The target, a bacterial peptidyl-prolyl cis-trans isomerase: MQEIGATKSINVPKRKPMPKAPADVAGPPADAQVTASGLASKVLKKGDGGKRPQLTDVVTVHYTGWQTNGKGFDSSVARGKPATFPLNRVIAGWSEGVQLMTIGEERRFWIPENLAYKGRQGAPQGMLVFDVELLEIK

The starting binder, a nanobody (VHH): QVQLQESGGGLVQAGGSLRLSCAASGNIGSFLLMGWYRQAPGKEREFVAAIFLGGTTNYADSVKGRFTISRDNAKNTVYLQMNSLKPEDTAVYYCASIDEDYWGQGTQVTVSS

Co-folded model of the target and the binder:
Amino acid sequence: MQEIGATKSINVPKRKPMPKAPADVAGPPADAQVTASGLASKVLKKGDGGKRPQLTDVVTVHYTGWQTNGKGFDSSVARGKPATFPLNRVIAGWSEGVQLMTIGEERRFWIPENLAYKGRQGAPQGMLVFDVELLEIK
Amino acid sequence: QVQLQESGGGLVQAGGSLRLSCAASGNIGSFLLMGWYRQAPGKEREFVAAIFLGGTTNYADSVKGRFTISRDNAKNTVYLQMNSLKPEDTAVYYCASIDEDYWGQGTQVTVSS
Repeated sequence: MQEIGATKSINVPKRKPMPKAPADVAGPPADAQVTASGLASKVLKKGDGGKRPQLTDVVTVHYTGWQTNGKGFDSSVARGKPATFPLNRVIAGWSEGVQLMTIGEERRFWIPENLAYKGRQGAPQGMLVFDVELLEIK
Repeated sequence: QVQLQESGGGLVQAGGSLRLSCAASGNIGSFLLMGWYRQAPGKEREFVAAIFLGGTTNYADSVKGRFTISRDNAKNTVYLQMNSLKPEDTAVYYCASIDEDYWGQGTQVTVSS
């Protein structure tokens, strides 16, 4: 049963560098979609056009987050492993924004502070910018 | 709901070390940003350290170089290694899921001179 099927690779992939901030990291471009909440976003890669997540779903994504000065603060891409989140237990901008996506879609969000960490000590302050790729709806 | 349970507090001499743990249980929500805060008697709760799911850390100036936050994502557990403790570090230490603004019950750390 316990075959040596897993390789003992000395070349286990290193953590990748933080993806570079997008050119529009400082604020949403004029062609961004803006919802009534003030959440701005732009499709970077079309998804399958099918099911969209609901607030009660669990999603699997790749993501990268930056502050508006271009400093990255977290990335599943840099980590080399997707992340899985209940959509109703993330910052409000994600809860709203990911519901706009279909599987395979990559989307950039400009999330105003009131939809992000709301000035909480220890969290990134101000507007946050995320690239999110929706991989799975559970 | 997520439940956060701190442990590892206690009485320690100045200059000593403690390691706090924060175990998350239940169907976990986002653990994107976890942190430690502390509240000394008669004072406001203050930020100590935070760590993203991907490992990026942030520290209050008062603990930089002495405290190290880490996490074991497979165990849904966050740690605070506290070295070179001072009497001013005496407080109740709270684990938090910062994404959800959700807090544990706290664990007492007392540093005697």

The site had an aromatic centre, formed by target Tyr63, Phe73, Phe85 and Tyr117, against which the binder set Leu32 and Leu33 of CDR1 and Phe52 and Leu53 of CDR2. CDR3 and framework residues Tyr37 and Phe47 engaged the target loop around Arg120 and Gln121. Numbering is sequential along each chain and follows no antibody scheme.

All structures and outcomes here were computed predictions about the interface, not measurements. Each mutant was made from the best design so far, the incumbent, and compared with it. Mutations were carried forward only when a mutant became the incumbent.

## Mutant 1

Leu32Gly/Asp101Ala was predicted to impair binding. Binder Leu32 had rested against target Tyr63 and Phe85, whereas glycine only grazed Phe85. Ala101 kept the contact with target Arg120, so the missing leucine side chain was the likelier cause.

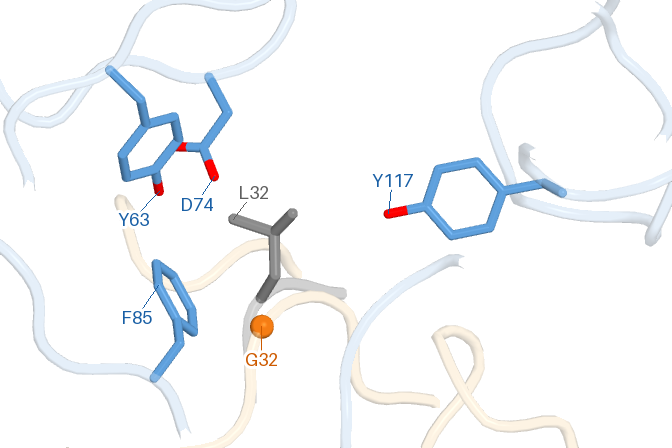
Leu32Gly, with the old side chain in gray, the new residue in orange, and target Tyr63, Asp74, Phe85 and Tyr117 in blue. Each close-up shows one of several predicted models, with close polar atoms joined by dashes; the text goes by what most predictions agree on, which may be fewer bonds.

## Mutant 2

The calculation strongly disfavored Gly29Val/Ser30Arg/Phe52Ile. Binder Phe52 had lain against target Phe73, Asp74 and Pro124, but in a shifted pose isoleucine met Tyr117 instead. Arg30 hydrogen-bonded to the backbone of target Val90, and binder Leu32 left its aromatic partners. Losing the ring may have unseated the binder, though no mutation was isolated.

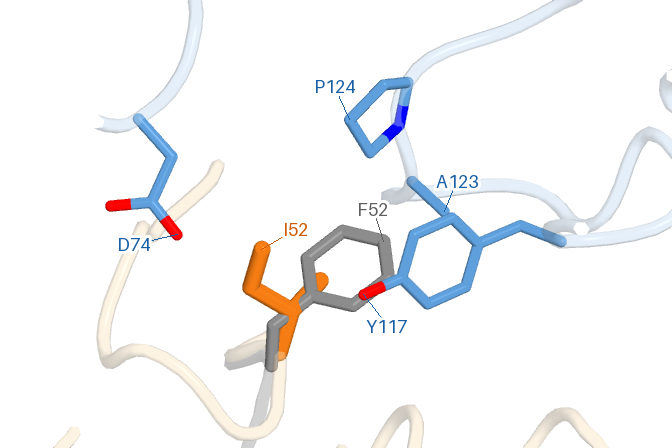
Phe52Ile near target Asp74, Tyr117 and Pro124, with the old binder laid onto the new pose.

## Mutant 3

Leu32Asp/Leu33Phe was expected to be a much weaker binder. Asp32 gave up target Tyr63 and Phe85 for contact with Val90 and a hydrogen bond to Tyr117. The larger Phe33 additionally reached target Arg120 and Gly122, and the pose moved. Burying a carboxylate is costly, which may explain why aspartate did not take the leucine's place.

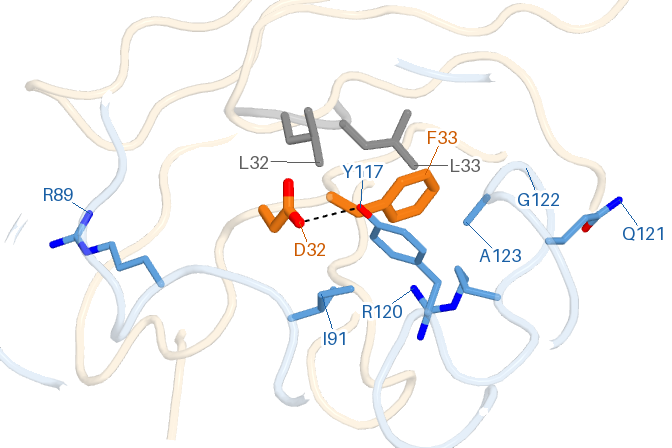
Leu33Phe and Leu32Asp with target Ile91, Tyr117, Arg120 and Ala123.

## Mutant 4

Ser30Asn/Thr56Tyr was disfavored by the calculation. Binder Thr56 had hydrogen-bonded to the backbone of target Phe73. Tyrosine lost that bond while spreading over target Arg15, Met18, Phe73 and Asp74, and Asn30 only brushed target Phe85. The broader contact apparently did not repay these losses.

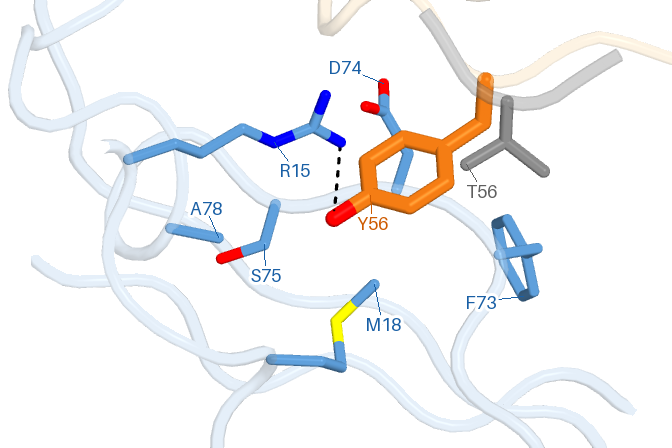
Thr56Tyr with target Arg15, Met18, Phe73 and Asp74.

## Mutant 5

Leu32His/Phe52Tyr/Ile98Ser was predicted to impair binding severely. Binder Tyr52 kept the phenylalanine's partners, but His32 exchanged target Tyr63 and Phe85 for Trp94 and a hydrogen bond to Tyr117. Ser98 retained the backbone bond to target Arg120 without the isoleucine's packing. The polar replacements at 32 and 98 seemed the likelier causes.

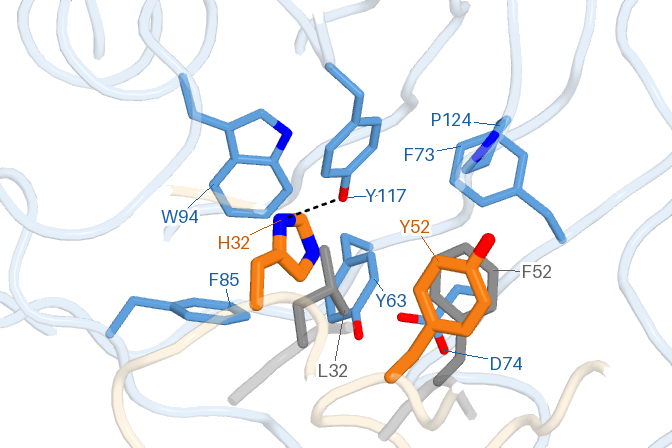
Leu32His and Phe52Tyr among target Tyr63, Phe73, Phe85, Trp94 and Tyr117.

## Mutant 6

Ser30Gly/Phe52Trp was predicted to improve binding and became the incumbent. Binder Trp52 preserved the contacts with target Phe73, Asp74 and Pro124, and its larger ring also reached Tyr117. Gly30 traded contact with target Phe85 for a backbone-to-backbone hydrogen bond with Thr84. Either fuller aromatic packing or the new backbone pairing could have supplied the gain.

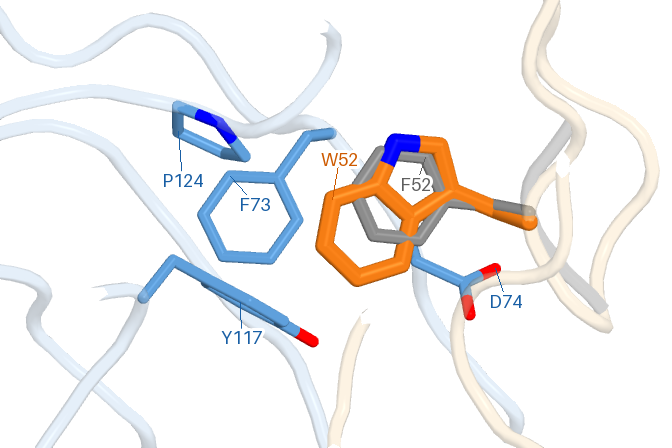
Phe52Trp with target Phe73, Asp74, Tyr117 and Pro124.

## Mutant 7

Gly30Glu/Glu100Thr left predicted binding about the same, so the incumbent stayed. Binder Glu30 kept the pairing with target Thr84, added a side-chain bond to that backbone and touched Ala83. Thr100 remained against target Arg89 but lost the glutamate's salt bridge. A gain and a loss may have cancelled.

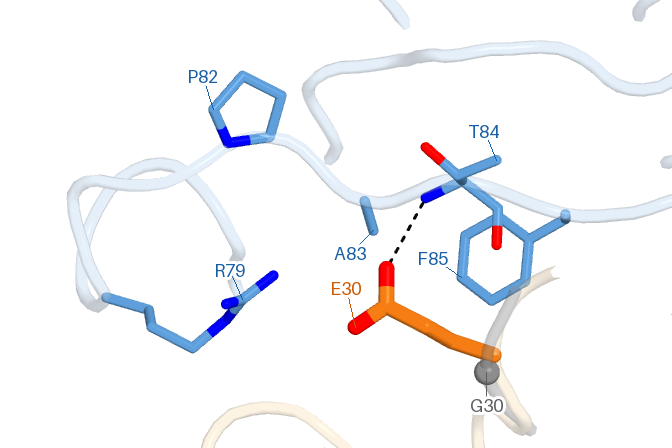
Gly30Glu beside target Ala83, Thr84 and Phe85.

## Mutant 8

Asn27Leu/Gly54Leu was heavily disfavored by the calculation. Binder position 27 still touched target Pro86. The backbone of Gly54, however, had hydrogen-bonded to target Arg15 and Asp74, whereas leucine lay against Ser76, Arg79 and Lys81 and bonded to Arg79. The original backbone arrangement probably left little room for a side chain.

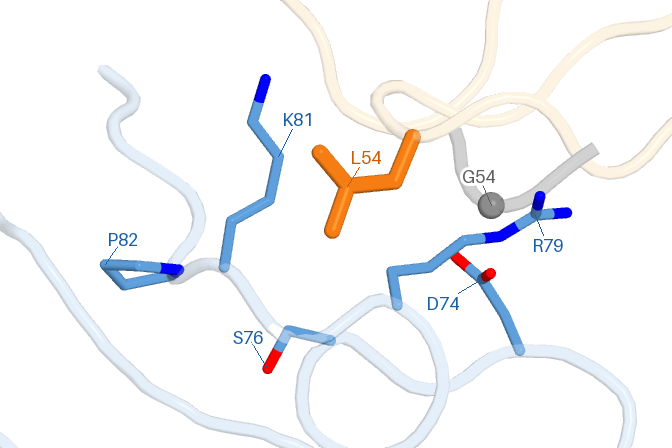
Gly54Leu with target Asp74, Ser76, Arg79 and Lys81.

## Mutant 9

Gly30Gln/Leu32Ile/Leu33Asn was expected to bind far more weakly. Binder Gln30 found no stable partner, Ile32 lost target Tyr63, Phe85 and Phe130, and Asn33 scarcely reached target Tyr117. Much of the CDR1 contact was gone. Isoleucine's branching near the backbone may have fitted poorly, but its effect could not be separated from the others.

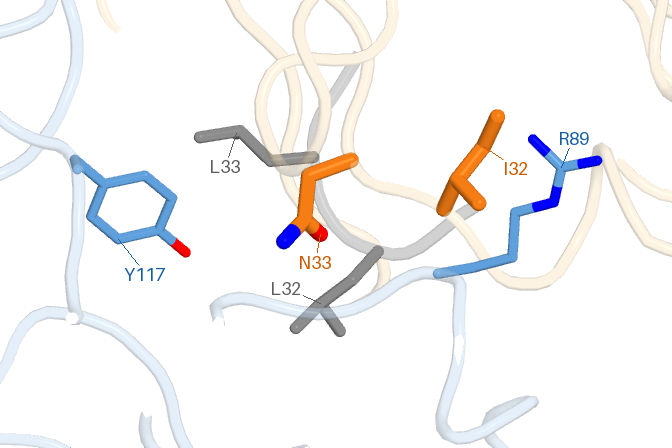
Leu32Ile and Leu33Asn with target Arg89 and Tyr117, the old binder superposed on the new pose.

## Mutant 10

The calculation strongly disfavored Gly30Tyr/Leu33Trp/Leu53Tyr. The original residues had engaged target Thr84, Phe85, Tyr117 and Ala123. The mutant could not be placed reliably on the target, so no new contacts explained the result, and crowding by the large rings was only a conjecture.

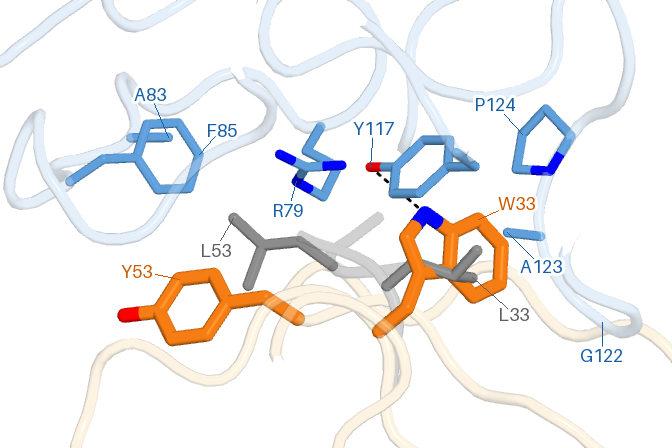
Leu33Trp and Leu53Tyr with target Arg79, Phe85, Tyr117 and Ala123.

## Mutant 11

Gly30Glu/Leu32Met/Thr56Ile was expected to be a stronger binder and replaced the incumbent. Binder Met32 kept target Tyr63, Phe85 and Phe130 and added Trp94, suggesting that a flexible, unbranched chain suited this aromatic pocket. Glu30 bonded to the backbone of target Thr84 through both main chain and side chain, and leaned on Phe85. Ile56 packed against target Phe73 in place of the threonine's hydrogen bond. The credit belonged to the combination.

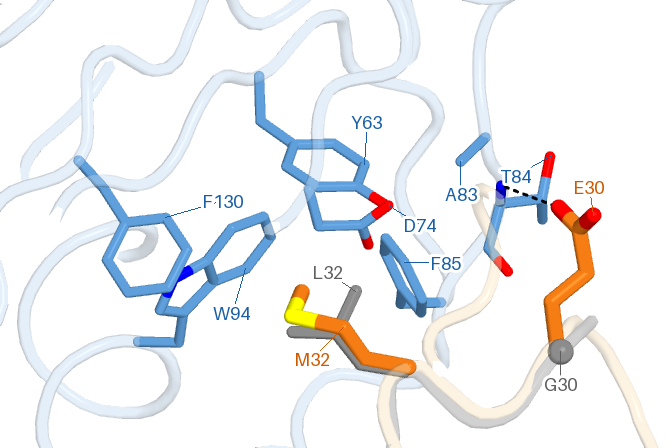
Leu32Met and Gly30Glu with target Tyr63, Thr84, Phe85, Trp94 and Phe130.

## Mutant 12

Glu30Asp/Leu33Ile/Asp99Glu was predicted to impair binding greatly. Binder Ile33 kept the leucine's partners, but the shorter Asp30 lost the bonds to target Thr84 and touched Pro86. The longer Glu99 lost the hydrogen bonds to target Tyr117 and Arg120 and met Val90. Preserving charge was not enough, perhaps because these bonds depended on reach.

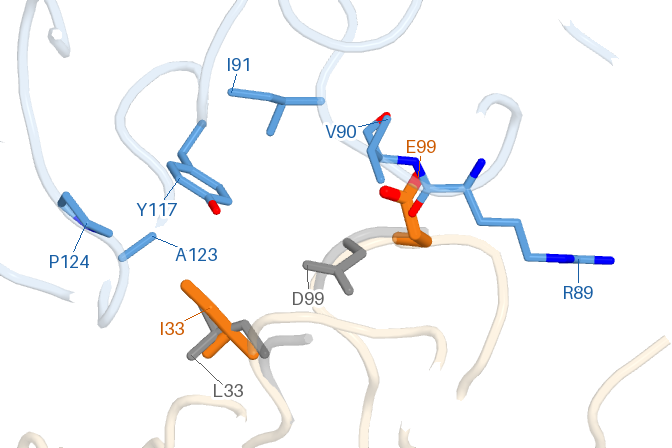
Asp99Glu and Leu33Ile near target Val90, Tyr117 and Ala123, with the old binder laid onto the new pose.

## Mutant 13

Phe31Met/Asn58Asp/Glu100Asn was neither favored nor disfavored by the calculation and was not kept. Binder Met31 lost the ring's contact with target Arg89, and Asp58 lost a hydrogen bond to the backbone of target Gly122. Asn100 still lay against target Arg89. The lost contacts appeared to be dispensable.

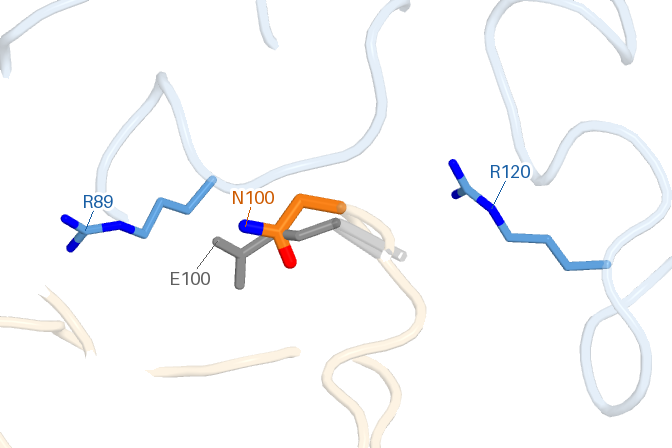
Glu100Asn with target Arg89 and Arg120.

## Mutant 14

Trp52Leu/Ile56Phe/Ile98Trp was expected to be a far weaker binder. Leu52 held target Phe73 and Pro124 but no longer reached Asp74 or Tyr117, while Phe56 only skimmed target Phe73. Trp98 left target Tyr117 to lie along Arg120, Gln121 and Gly122, and binder Met32 lost part of its pocket. Extra loop contact seemed a poor substitute for packing at the centre.

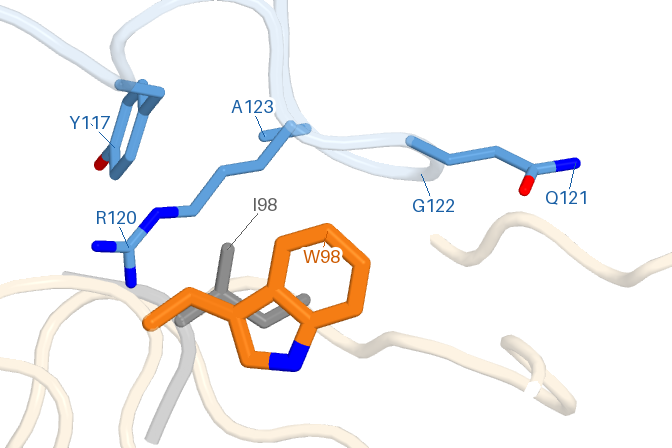
Ile98Trp with target Tyr117, Arg120, Gln121 and Gly122.

## Mutant 15

Leu33Ala/Ile56Leu was predicted to impair binding. Binder Leu56 still met target Phe73, but Ala33 lost target Ala123 and hardly touched Tyr117. Binder Trp52 also stopped packing against target Phe73 and Tyr117, though it gained a hydrogen bond to the latter. Leu33 may therefore have helped to seat the tryptophan.

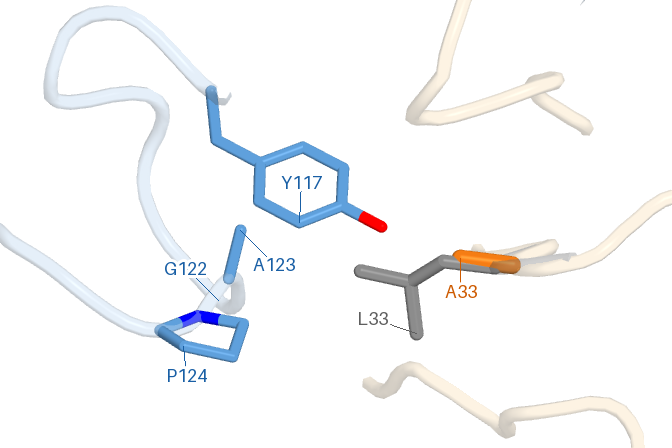
Leu33Ala with target Tyr117, Gly122, Ala123 and Pro124.

## Mutant 16

Leu33Lys/Trp52Ile/Gly54Glu was sharply disfavored by the calculation. No trustworthy pose emerged, so contacts could not establish why. Plausibly, it was costly to remove the binder's tryptophan ring while placing charges where leucine had met target Tyr117 and glycine had approached target Asp74.

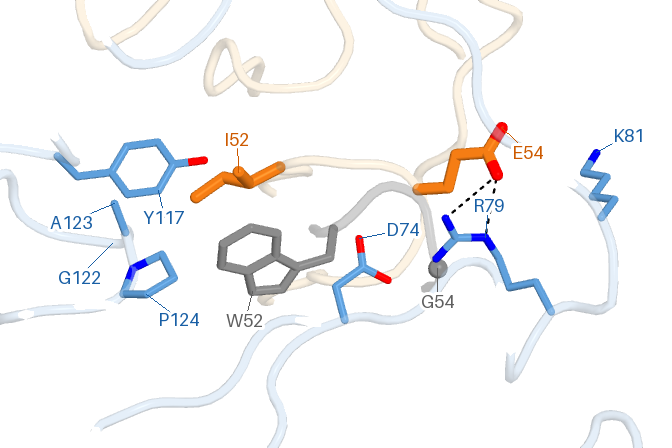
Trp52Ile and Gly54Glu with target Asp74, Arg79, Tyr117 and Pro124.

## Mutant 17

For Leu53Glu/Asp99Ser, much weaker binding was predicted. Binder Glu53 stayed against target Phe85, formed a salt bridge with Arg79 and hydrogen-bonded to Tyr63. Ser99 preserved the bonds to target Tyr117 and Arg120. These contacts did not explain the result, but binder Met32 lost target Tyr63 and Phe130, hinting that the new charge disturbed the pocket.

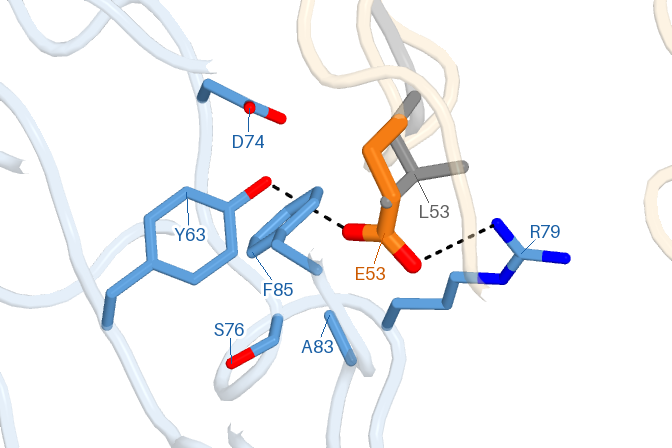
Leu53Glu with target Tyr63, Arg79 and Phe85.

## Mutant 18

Ile28Phe/Leu53Phe/Gly54Lys was predicted to impair binding substantially. Binder Lys54, like the earlier leucine, exchanged backbone bonds to target Arg15 and Asp74 for bonding to Arg79. Phe28 lost contact with target Val58 and the backbone bond to Arg89, while Phe53 kept target Phe85 but traded Arg79 for Ala83. The repeated pattern at 54 suggested a need for glycine, though the other mutations may have contributed.

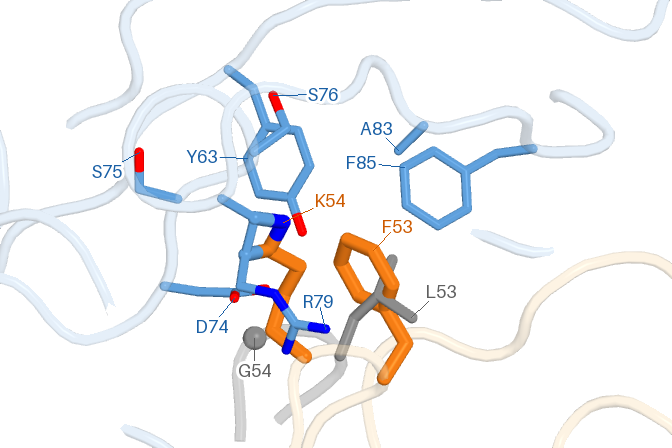
Gly54Lys and Leu53Phe with target Asp74, Ser76, Arg79, Ala83 and Phe85.

## The resulting design

The best design overall was mutant 11, which differed from the start by Ser30Glu/Leu32Met/Phe52Trp/Thr56Ile. It was expected to be a stronger binder than the starting nanobody, and its interface was predicted with confidence.

Its sequence: QVQLQESGGGLVQAGGSLRLSCAASGNIGEFMLMGWYRQAPGKEREFVAAIWLGGITNYADSVKGRFTISRDNAKNTVYLQMNSLKPEDTAVYYCASIDEDYWGQGTQVTVSS

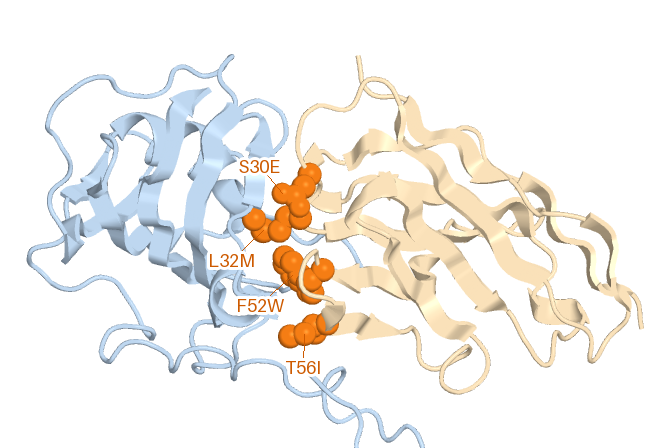
The whole final complex, with the target in pale blue, the binder in pale orange and the side chains that differ from the start as orange spheres.

## What this target wants

The predictions favored well-fitted hydrophobic side chains against the aromatic centre. On the binder, that meant methionine or leucine at 32 for the pocket around target Tyr63 and Phe85, and a large aromatic at 52 spanning target Phe73, Tyr117 and Pro124. Binder Leu33 and Ile98 covered target Tyr117, and Leu53 lay against target Phe85.

Around this core, they favored hydrogen bonds involving backbone: binder Glu30 or Gly30 with target Thr84, binder Gly54 with target Arg15 and Asp74, and binder Asp99 with target Arg120, alongside its side-chain bond to Tyr117. Framework Tyr37 and Phe47 held target Gln121 but were never varied. Binder positions 31, 58 and 100 appeared tolerant, and 56 accepted threonine or isoleucine.

The disfavored designs suggested avoiding glycine or polar residues at binder position 32, aliphatic residues at 52, bulky side chains at 54, rings at 56, and replacements of Leu33, Leu53, Ile98 or Asp99. Because every mutant combined several mutations, each of these preferences remained an inference from the predictions.